Engineer: The target is a bacterial TPM domain-containing protein, and the binder is a three-helix minibinder. What are the two sequences?

Analyst: They are as follows.
Target: MRWYKNIYLGDNARKKKSAIIAKAEAHRFQHDIYFIVLSSTEGNLLEMMSAVQLLQPHYRQPYVWEKLFVVGIAKGYDEAVMTMAAVITDTYNATGAFDVAEYLGIRVDA
Starting binder: MARRRRNGFEMTVREAEEFMARLREFILQRYPGDREALRIFERLYRRFRRAVDRVPDRDDEISAEIFRLYLAVLQLFFRLQEDRRR

Engineer: Where does the binder sit, and how far can the answers be trusted?

Analyst: Binder helices 1 and 3 cover a largely nonpolar patch. On the target, that patch combines helix residues such as Val81, Met82, Met84, Ala85 and Ile88 with strand residues Leu46 and Glu47 and loop residues Leu45, Gly96 and Phe98. Polar groups at the edge include the target's Asn44, Thr89 and Tyr92. All structures and binding effects here are computed, not measured, so each one is a prediction. The starting design is the first baseline.

Engineer: The first candidate has two mutations: leucine 23 to glycine in helix 1 and phenylalanine 78 to tyrosine in helix 3. What happens?

Analyst: The predicted effect is strongly negative, so the baseline stays. In the baseline, Leu23 packs against target Phe98, and Phe78 packs against target Met84 and Ile88. In the candidate, neither position has a reliably modelled contact. Glycine has no side chain to fill its place, and tyrosine brings a polar hydroxyl to a greasy area. Either could plausibly hurt, and the pair cannot be separated.

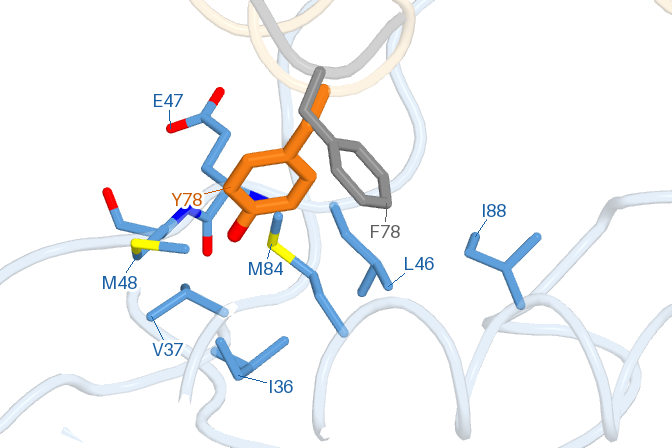
Phenylalanine 78 to tyrosine, laid onto the earlier design's pose, with the old side chain gray, the new one orange and target residues including Met84 and Ile88 blue. The close-ups each come from a single predicted structure, whose polar contacts are dashed; only those that persist from model to model count as bonds in the text.

Engineer: What about leucine 23 to isoleucine together with leucine 74 to alanine, in helix 3?

Analyst: This candidate is predicted to be strongly deleterious, and the baseline is unchanged. Leu74 normally packs on target Ala85, while Leu23 covers target Phe98. The model no longer places the binder with confidence. Alanine offers much less nonpolar surface than leucine, which may contribute, but isoleucine changes the side chain's shape at the same time.

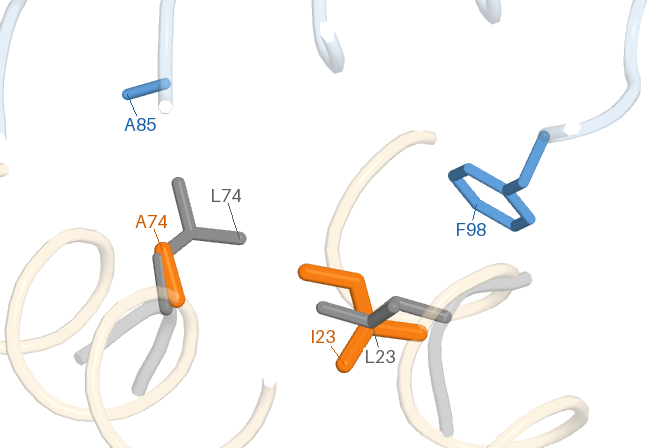
Leucine 74 to alanine and leucine 23 to isoleucine, laid onto the earlier design's pose, near target Ala85 and Phe98.

Engineer: Next, methionine 11 to leucine in the N-terminal loop, with phenylalanine 78 to tryptophan. Does the larger aromatic help?

Analyst: Predicted affinity is lower, so neither mutation is kept. Met11 only grazes target Thr89 in the baseline, whereas Phe78 is packed against target Met84 and Ile88. Tryptophan may be too bulky for that space. The loop mutation came along with it, though, and the new contacts are not reliable enough to settle the matter.

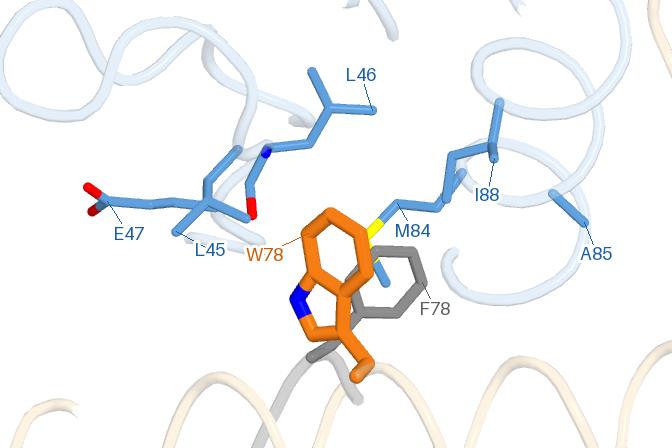
Phenylalanine 78 to tryptophan, with target residues including Leu46, Met84 and Ile88.

Engineer: Now a single mutation in helix 1: phenylalanine 26 to tryptophan.

Analyst: The predicted effect is positive, and Trp26 joins the baseline. Phe26 packs on target Leu45 and Phe98, and Trp26 keeps both partners. Tryptophan's larger aromatic surface probably suits these two nonpolar residues. Elsewhere, binder Phe77 gains packing on target Ile88.

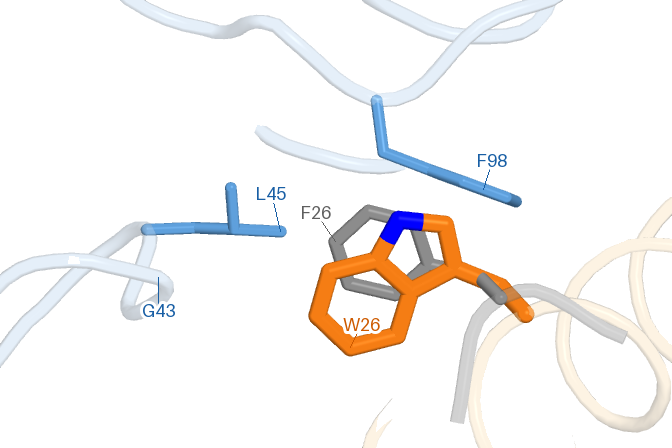
Phenylalanine 26 to tryptophan, beside target Gly43, Leu45 and Phe98.

Engineer: On that baseline, methionine 1 to phenylalanine at the N-terminus and leucine 23 to methionine?

Analyst: Predicted affinity is much lower, and both mutations are dropped. Met1 packs on target Tyr8, but Phe1 finds no steady partner. Met23 still reaches target Phe98, yet the whole pose shifts. Binder Arg30 gains a salt bridge with target Glu42, while Phe77 loses its packing on target Ile88 and Gln81 loses a side-chain hydrogen bond to the backbone of target Leu45. The new charge pair evidently does not make up for the rest, and the two mutations cannot be judged apart.

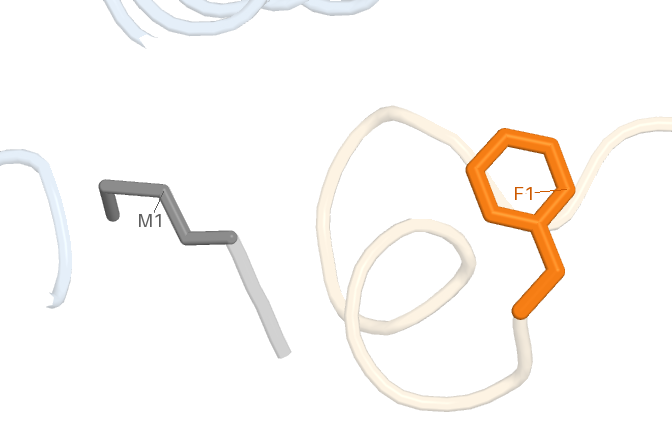
Methionine 1 to phenylalanine, with the old binder laid onto the new pose and no target residue close enough to be drawn.

Engineer: Try two helix 3 mutations: glutamine 75 to alanine and aspartate 83 to alanine.

Analyst: The pair is predicted to be beneficial, and both mutations are carried forward. Gln75 hydrogen-bonds to target Tyr77 and packs on target Val81. Ala75 gives up the hydrogen bond but keeps the packing. Asp83 has no steady target contact before or after. A small nonpolar side chain may simply suit Val81 better than a polar one, although the gain belongs to the pair.

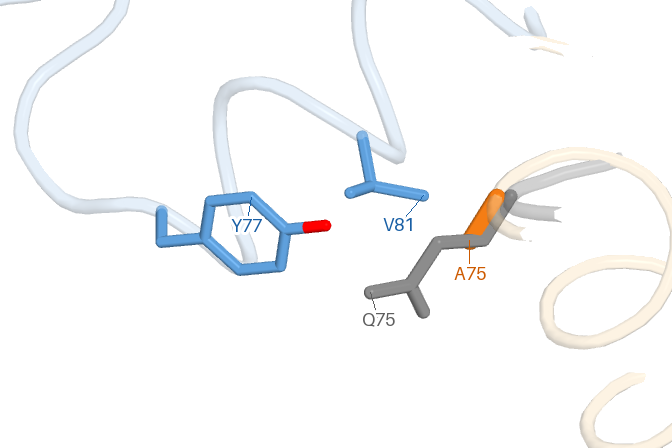
Glutamine 75 to alanine, near target Tyr77 and Val81.

Engineer: What do arginine 4 to glutamate, in the N-terminal loop, and phenylalanine 77 to tyrosine, in helix 3, do?

Analyst: They are predicted to be strongly deleterious together, so the baseline stands. Arg4 hydrogen-bonds to the backbone of target Leu9 but also lies near target Arg14, a like charge. Phe77 packs on target Leu45. Glutamate should ease the repulsion from Arg14, yet the candidate has no dependable pose. The added hydroxyl beside Leu45 is one possible reason, not isolated here.

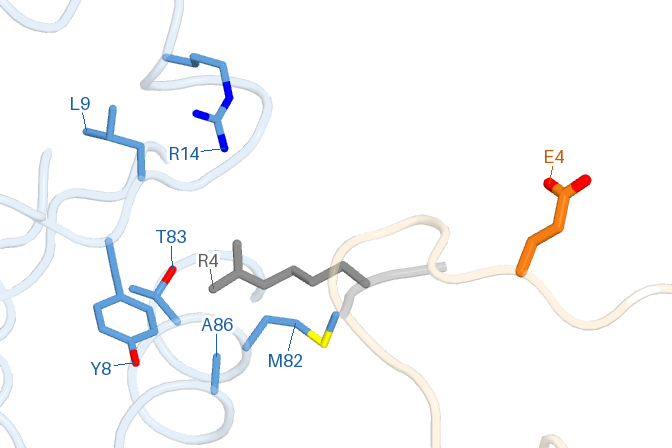
Arginine 4 to glutamate, laid onto the earlier design's pose, near target residues including Leu9 and Arg14.

Engineer: And glutamate 18 to aspartate, in helix 1, with phenylalanine 78 to lysine?

Analyst: The predicted effect is strongly negative, and nothing is kept. Glu18 makes only slight contact with target Tyr92. Phe78 now packs on target Leu46, Met84 and Ile88, and no reliable contact replaces that. Putting lysine's positive charge among nonpolar residues is the likelier problem, though the aspartate is present too.

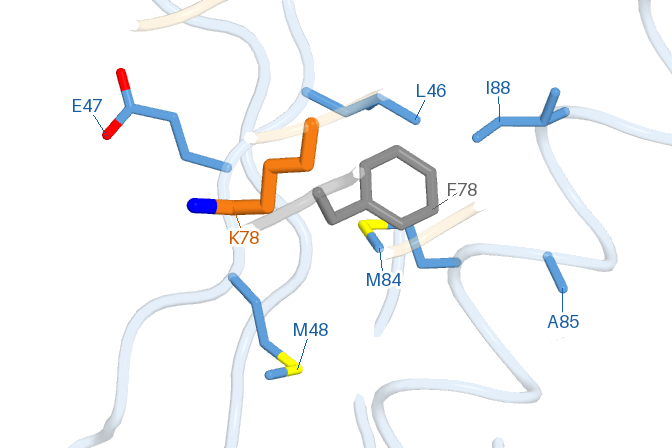
Phenylalanine 78 to lysine, with target residues including Leu46, Met84 and Ile88.

Engineer: Glutamate 82 to arginine, alone, near the end of helix 3?

Analyst: Predicted affinity falls sharply, and Glu82 stays. It makes only marginal contact with target Met48, so the contacts do not explain so large a loss. The mutation reverses the charge, but where that matters is unclear.

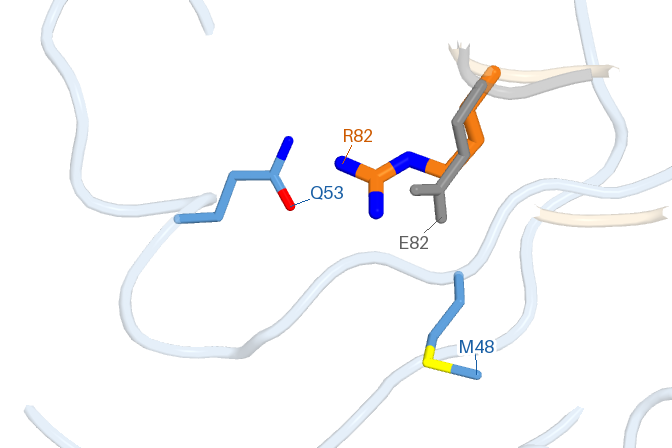
Glutamate 82 to arginine, laid onto the earlier design's pose, near target Met48 and Gln53.

Engineer: Leucine 23 to phenylalanine, combined with glutamine 81 to serine in helix 3?

Analyst: This one is predicted to be strongly deleterious, and the baseline holds. Phe23 still packs on target Phe98. Gln81, however, gives up its backbone hydrogen bond to target Asn44 and its side-chain hydrogen bond to the backbone of target Leu45, and Ser81 only packs on Leu45. The pose shifts as well, costing Phe9 its contact with target Thr89 and Leu74 its contact with target Ile88. Serine's shorter side chain may reach less well, but Phe23 is a second suspect.

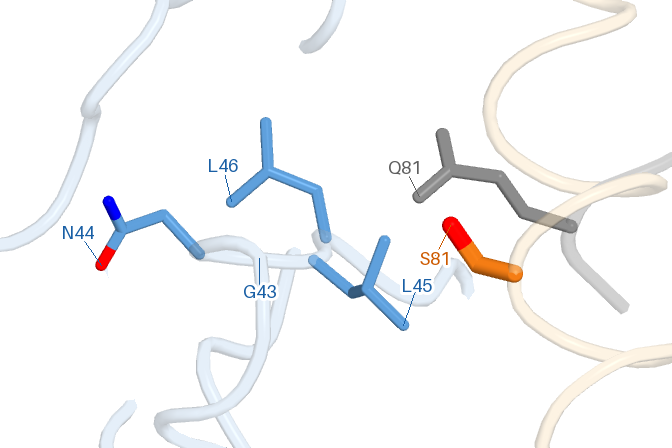
Glutamine 81 to serine, near target Gly43, Asn44, Leu45 and Leu46.

Engineer: Two helix 3 residues both become valine: leucine 74 and phenylalanine 78.

Analyst: Predicted affinity is much lower, and neither valine is retained. Leu74 packs on target Ala85 and Ile88, but Val74 keeps only Ala85. Phe78 packs on target Leu46, Met84 and Ile88, while Val78 touches Met48 and Met84. Both valines are smaller, so Ile88 probably loses cover from both sides.

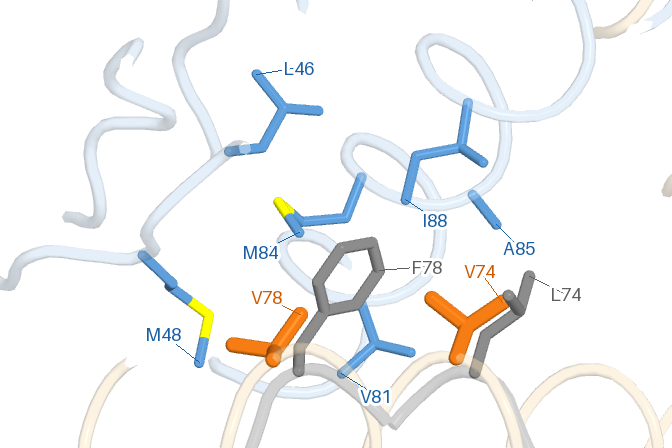
Phenylalanine 78 to valine and leucine 74 to valine, with target residues including Met84, Ala85 and Ile88.

Engineer: Now leucine 23 to phenylalanine by itself. Is an aromatic welcome next to target Phe98?

Analyst: The predicted effect is negative, and Leu23 remains. Phe23 does pack on target Phe98, as leucine does. The losses are elsewhere: Leu74 no longer packs on target Ile88, and Gln81 loses its backbone hydrogen bond to target Asn44. The larger ring may disturb how the helices settle. This loss is smaller than the one seen with Ser81 added, which hints that serine carries a cost of its own.

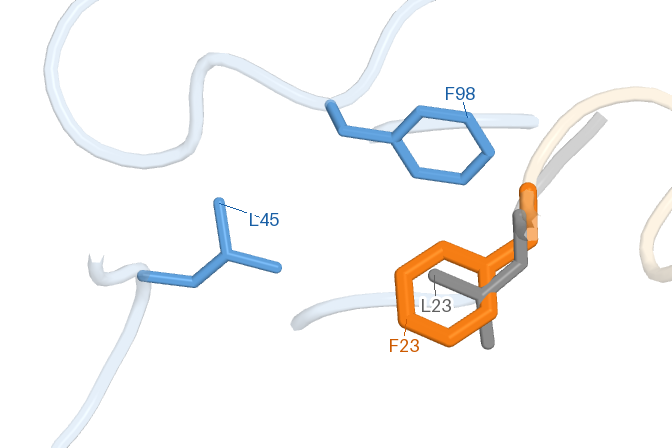
Leucine 23 to phenylalanine, near target Leu45 and Phe98.

Engineer: The same leucine 23 to phenylalanine, now with leucine 74 to valine?

Analyst: The combination is predicted to be strongly deleterious, and the baseline is untouched. Phe23 keeps target Phe98, but Val74 loses target Ile88 and holds only Ala85. Leu71 gains packing on target Val81. Against that, Arg22 loses packing on Phe98, Tyr31 its hydrogen bond to Asn44, and Arg85 its packing on Glu47, all target residues. The result is worse than with Phe23 alone, which suggests that the smaller valine adds a penalty.

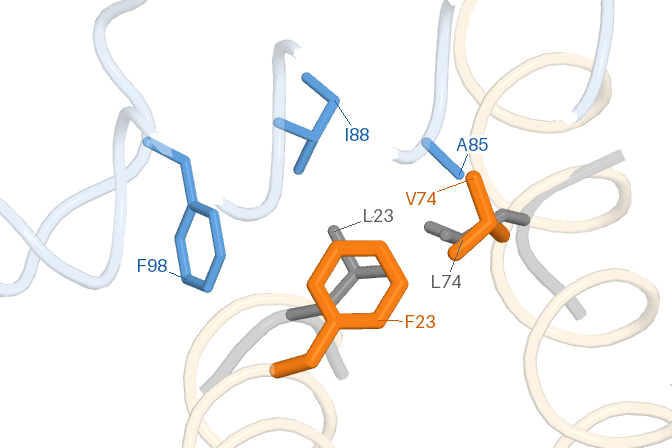
Leucine 74 to valine and leucine 23 to phenylalanine, near target Ala85, Ile88 and Phe98.

Engineer: Glutamate 18 to serine, with tyrosine 31 to alanine in the loop after helix 1?

Analyst: Predicted affinity drops by a large margin, so both are rejected. Ser18 gains a hydrogen bond to target Tyr92, but Ala31 cannot replace the one Tyr31 makes to target Asn44. The pose also shifts, and Phe9, Phe77 and Gln81 lose contacts with target Thr89, Leu45 and Asn44 respectively. One new hydrogen bond seems a poor trade for that wider loss, whichever mutation causes it.

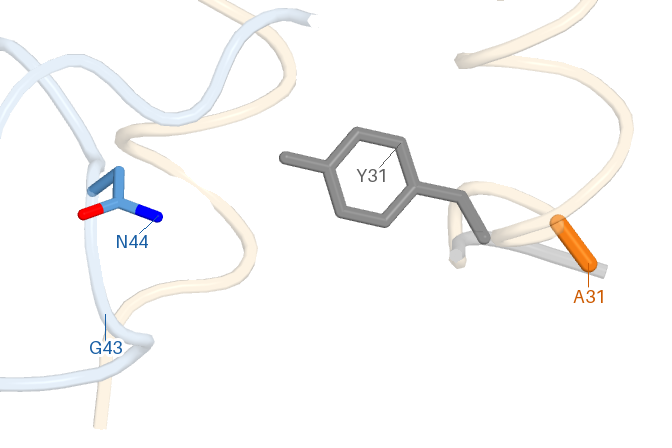
Tyrosine 31 to alanine, near target Gly43 and Asn44.

Engineer: Consider leucine 28 to arginine in helix 1 and glutamate 42 to aspartate in the binder's helix 2.

Analyst: The predicted effect is positive, and both enter the baseline. Neither residue has a steady target contact before or after. Tyr31 and Gln81 even lose their hydrogen bonds to target Asn44 and Leu45. The interface therefore does not explain the gain. Replacing a nonpolar leucine with a charged residue away from the target may suit the binder itself, but that remains a guess.

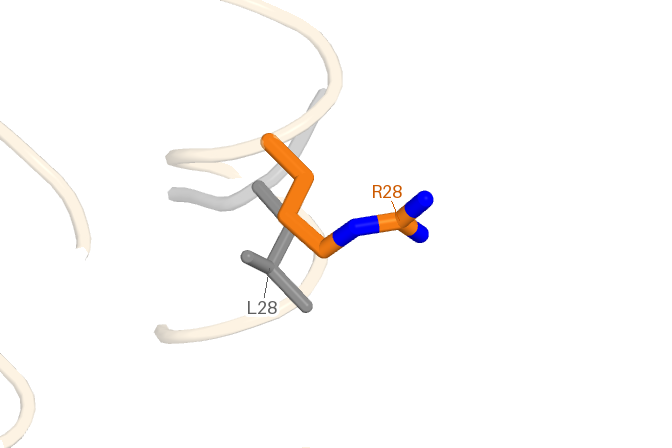
Leucine 28 to arginine, with no target residue close enough to be drawn.

Engineer: Next, arginine 5 to glutamine in the N-terminal loop, with phenylalanine 77 to tyrosine.

Analyst: The pair is predicted to be strongly deleterious, and the baseline is kept. Arg5 has no steady target contact, while Phe77 packs on target Leu45. The candidate loses its trustworthy pose. Tyrosine's polar hydroxyl looks the more likely cause, but this candidate alone cannot show it.

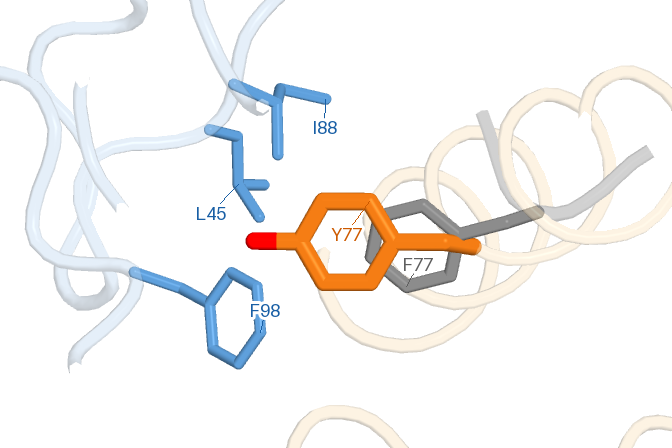
Phenylalanine 77 to tyrosine, near target Leu45, Ile88 and Phe98.

Engineer: Then phenylalanine 77 to tyrosine with nothing else changed?

Analyst: Predicted affinity is again much lower, and Phe77 stays. With no partner mutation, tyrosine is enough to cause a large loss. Its contact with target Leu45 is no longer modelled reliably, consistent with a nonpolar spot that tolerates a hydroxyl poorly.

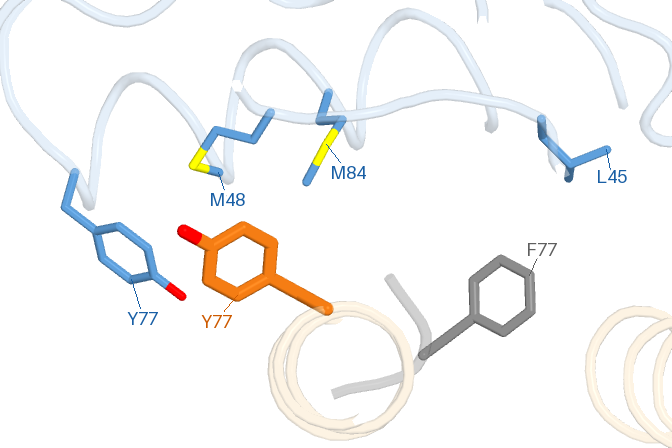
Phenylalanine 77 to tyrosine, laid onto the earlier design's pose, near target Leu45, Met48, Tyr77 and Met84.

Engineer: And leucine 23 to phenylalanine alone, on the current baseline?

Analyst: It is predicted to be strongly deleterious, and leucine is retained. Leu23 packs on target Phe98, but the model has no firm placement for Phe23. The extra size again appears unwelcome, and the loss is larger than on the earlier baseline.

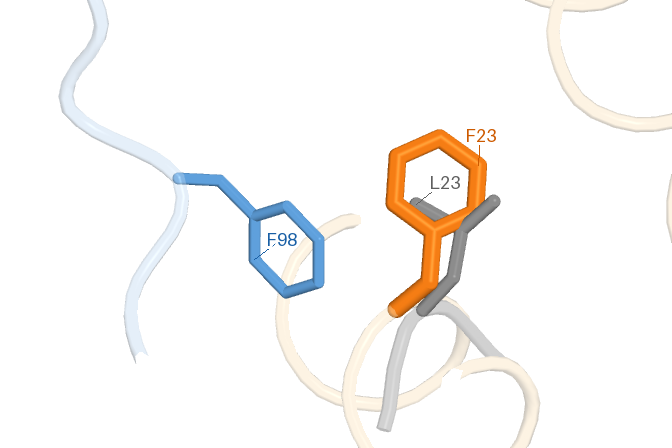
Leucine 23 to phenylalanine, near target Phe98.

Engineer: Which design is best overall, and what separates it from the start?

Analyst: The best is the current baseline, which carries Trp26, Arg28, Asp42, Ala75 and Ala83. Its predicted affinity is much higher than the starting design's, and its interface is modelled with confidence.
Final binder: MARRRRNGFEMTVREAEEFMARLREWIRQRYPGDREALRIFDRLYRRFRRAVDRVPDRDDEISAEIFRLYLAVLALFFRLQEARRR

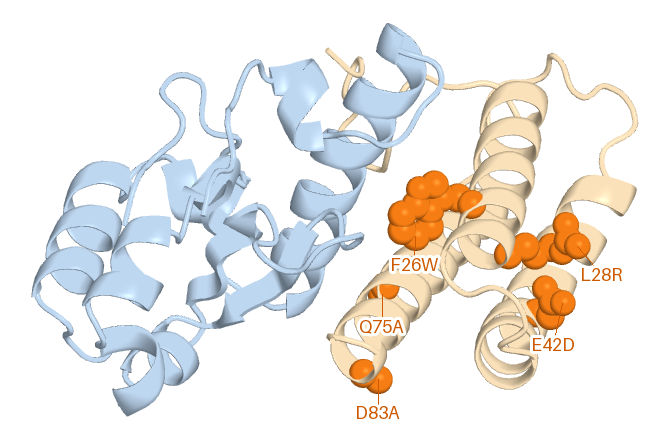
The whole final complex, with the target pale blue, the binder pale orange and the side chains that differ from the start as orange spheres.

Engineer: What does this target want from a binder?

Analyst: The predictions favor a snug nonpolar face on helices 1 and 3. Position 26 favors a broad aromatic, tryptophan over phenylalanine, against target Leu45 and Phe98. Position 23 favors leucine: phenylalanine fails even alone, and glycine, isoleucine and methionine fail in combinations.

Position 77 favors phenylalanine, since tyrosine alone is costly. Position 78 also favors phenylalanine, against target Leu46, Met84 and Ile88. Tyrosine, tryptophan, lysine and valine all do worse there, though always with a second mutation. Leucine looks best at position 74, with the same caution. At position 75, a small nonpolar alanine suits target Val81, but it was tested only alongside Ala83.

Phe9, Phe19, Phe67 and Leu71 complete the nonpolar surface, Tyr70 hydrogen-bonds to target Thr89, and Arg85 pairs its charge with target Glu47. None of these was varied, so keeping them is the cautious choice.

What to avoid is polar or charged groups in the greasy center, side chains trimmed beside target Ile88, and charge reversal at Glu82, even though its contacts do not show why. Hydrogen bonds at the edge are a weaker guide: the final design loses several to target Asn44 and Leu45 and is still predicted to bind better.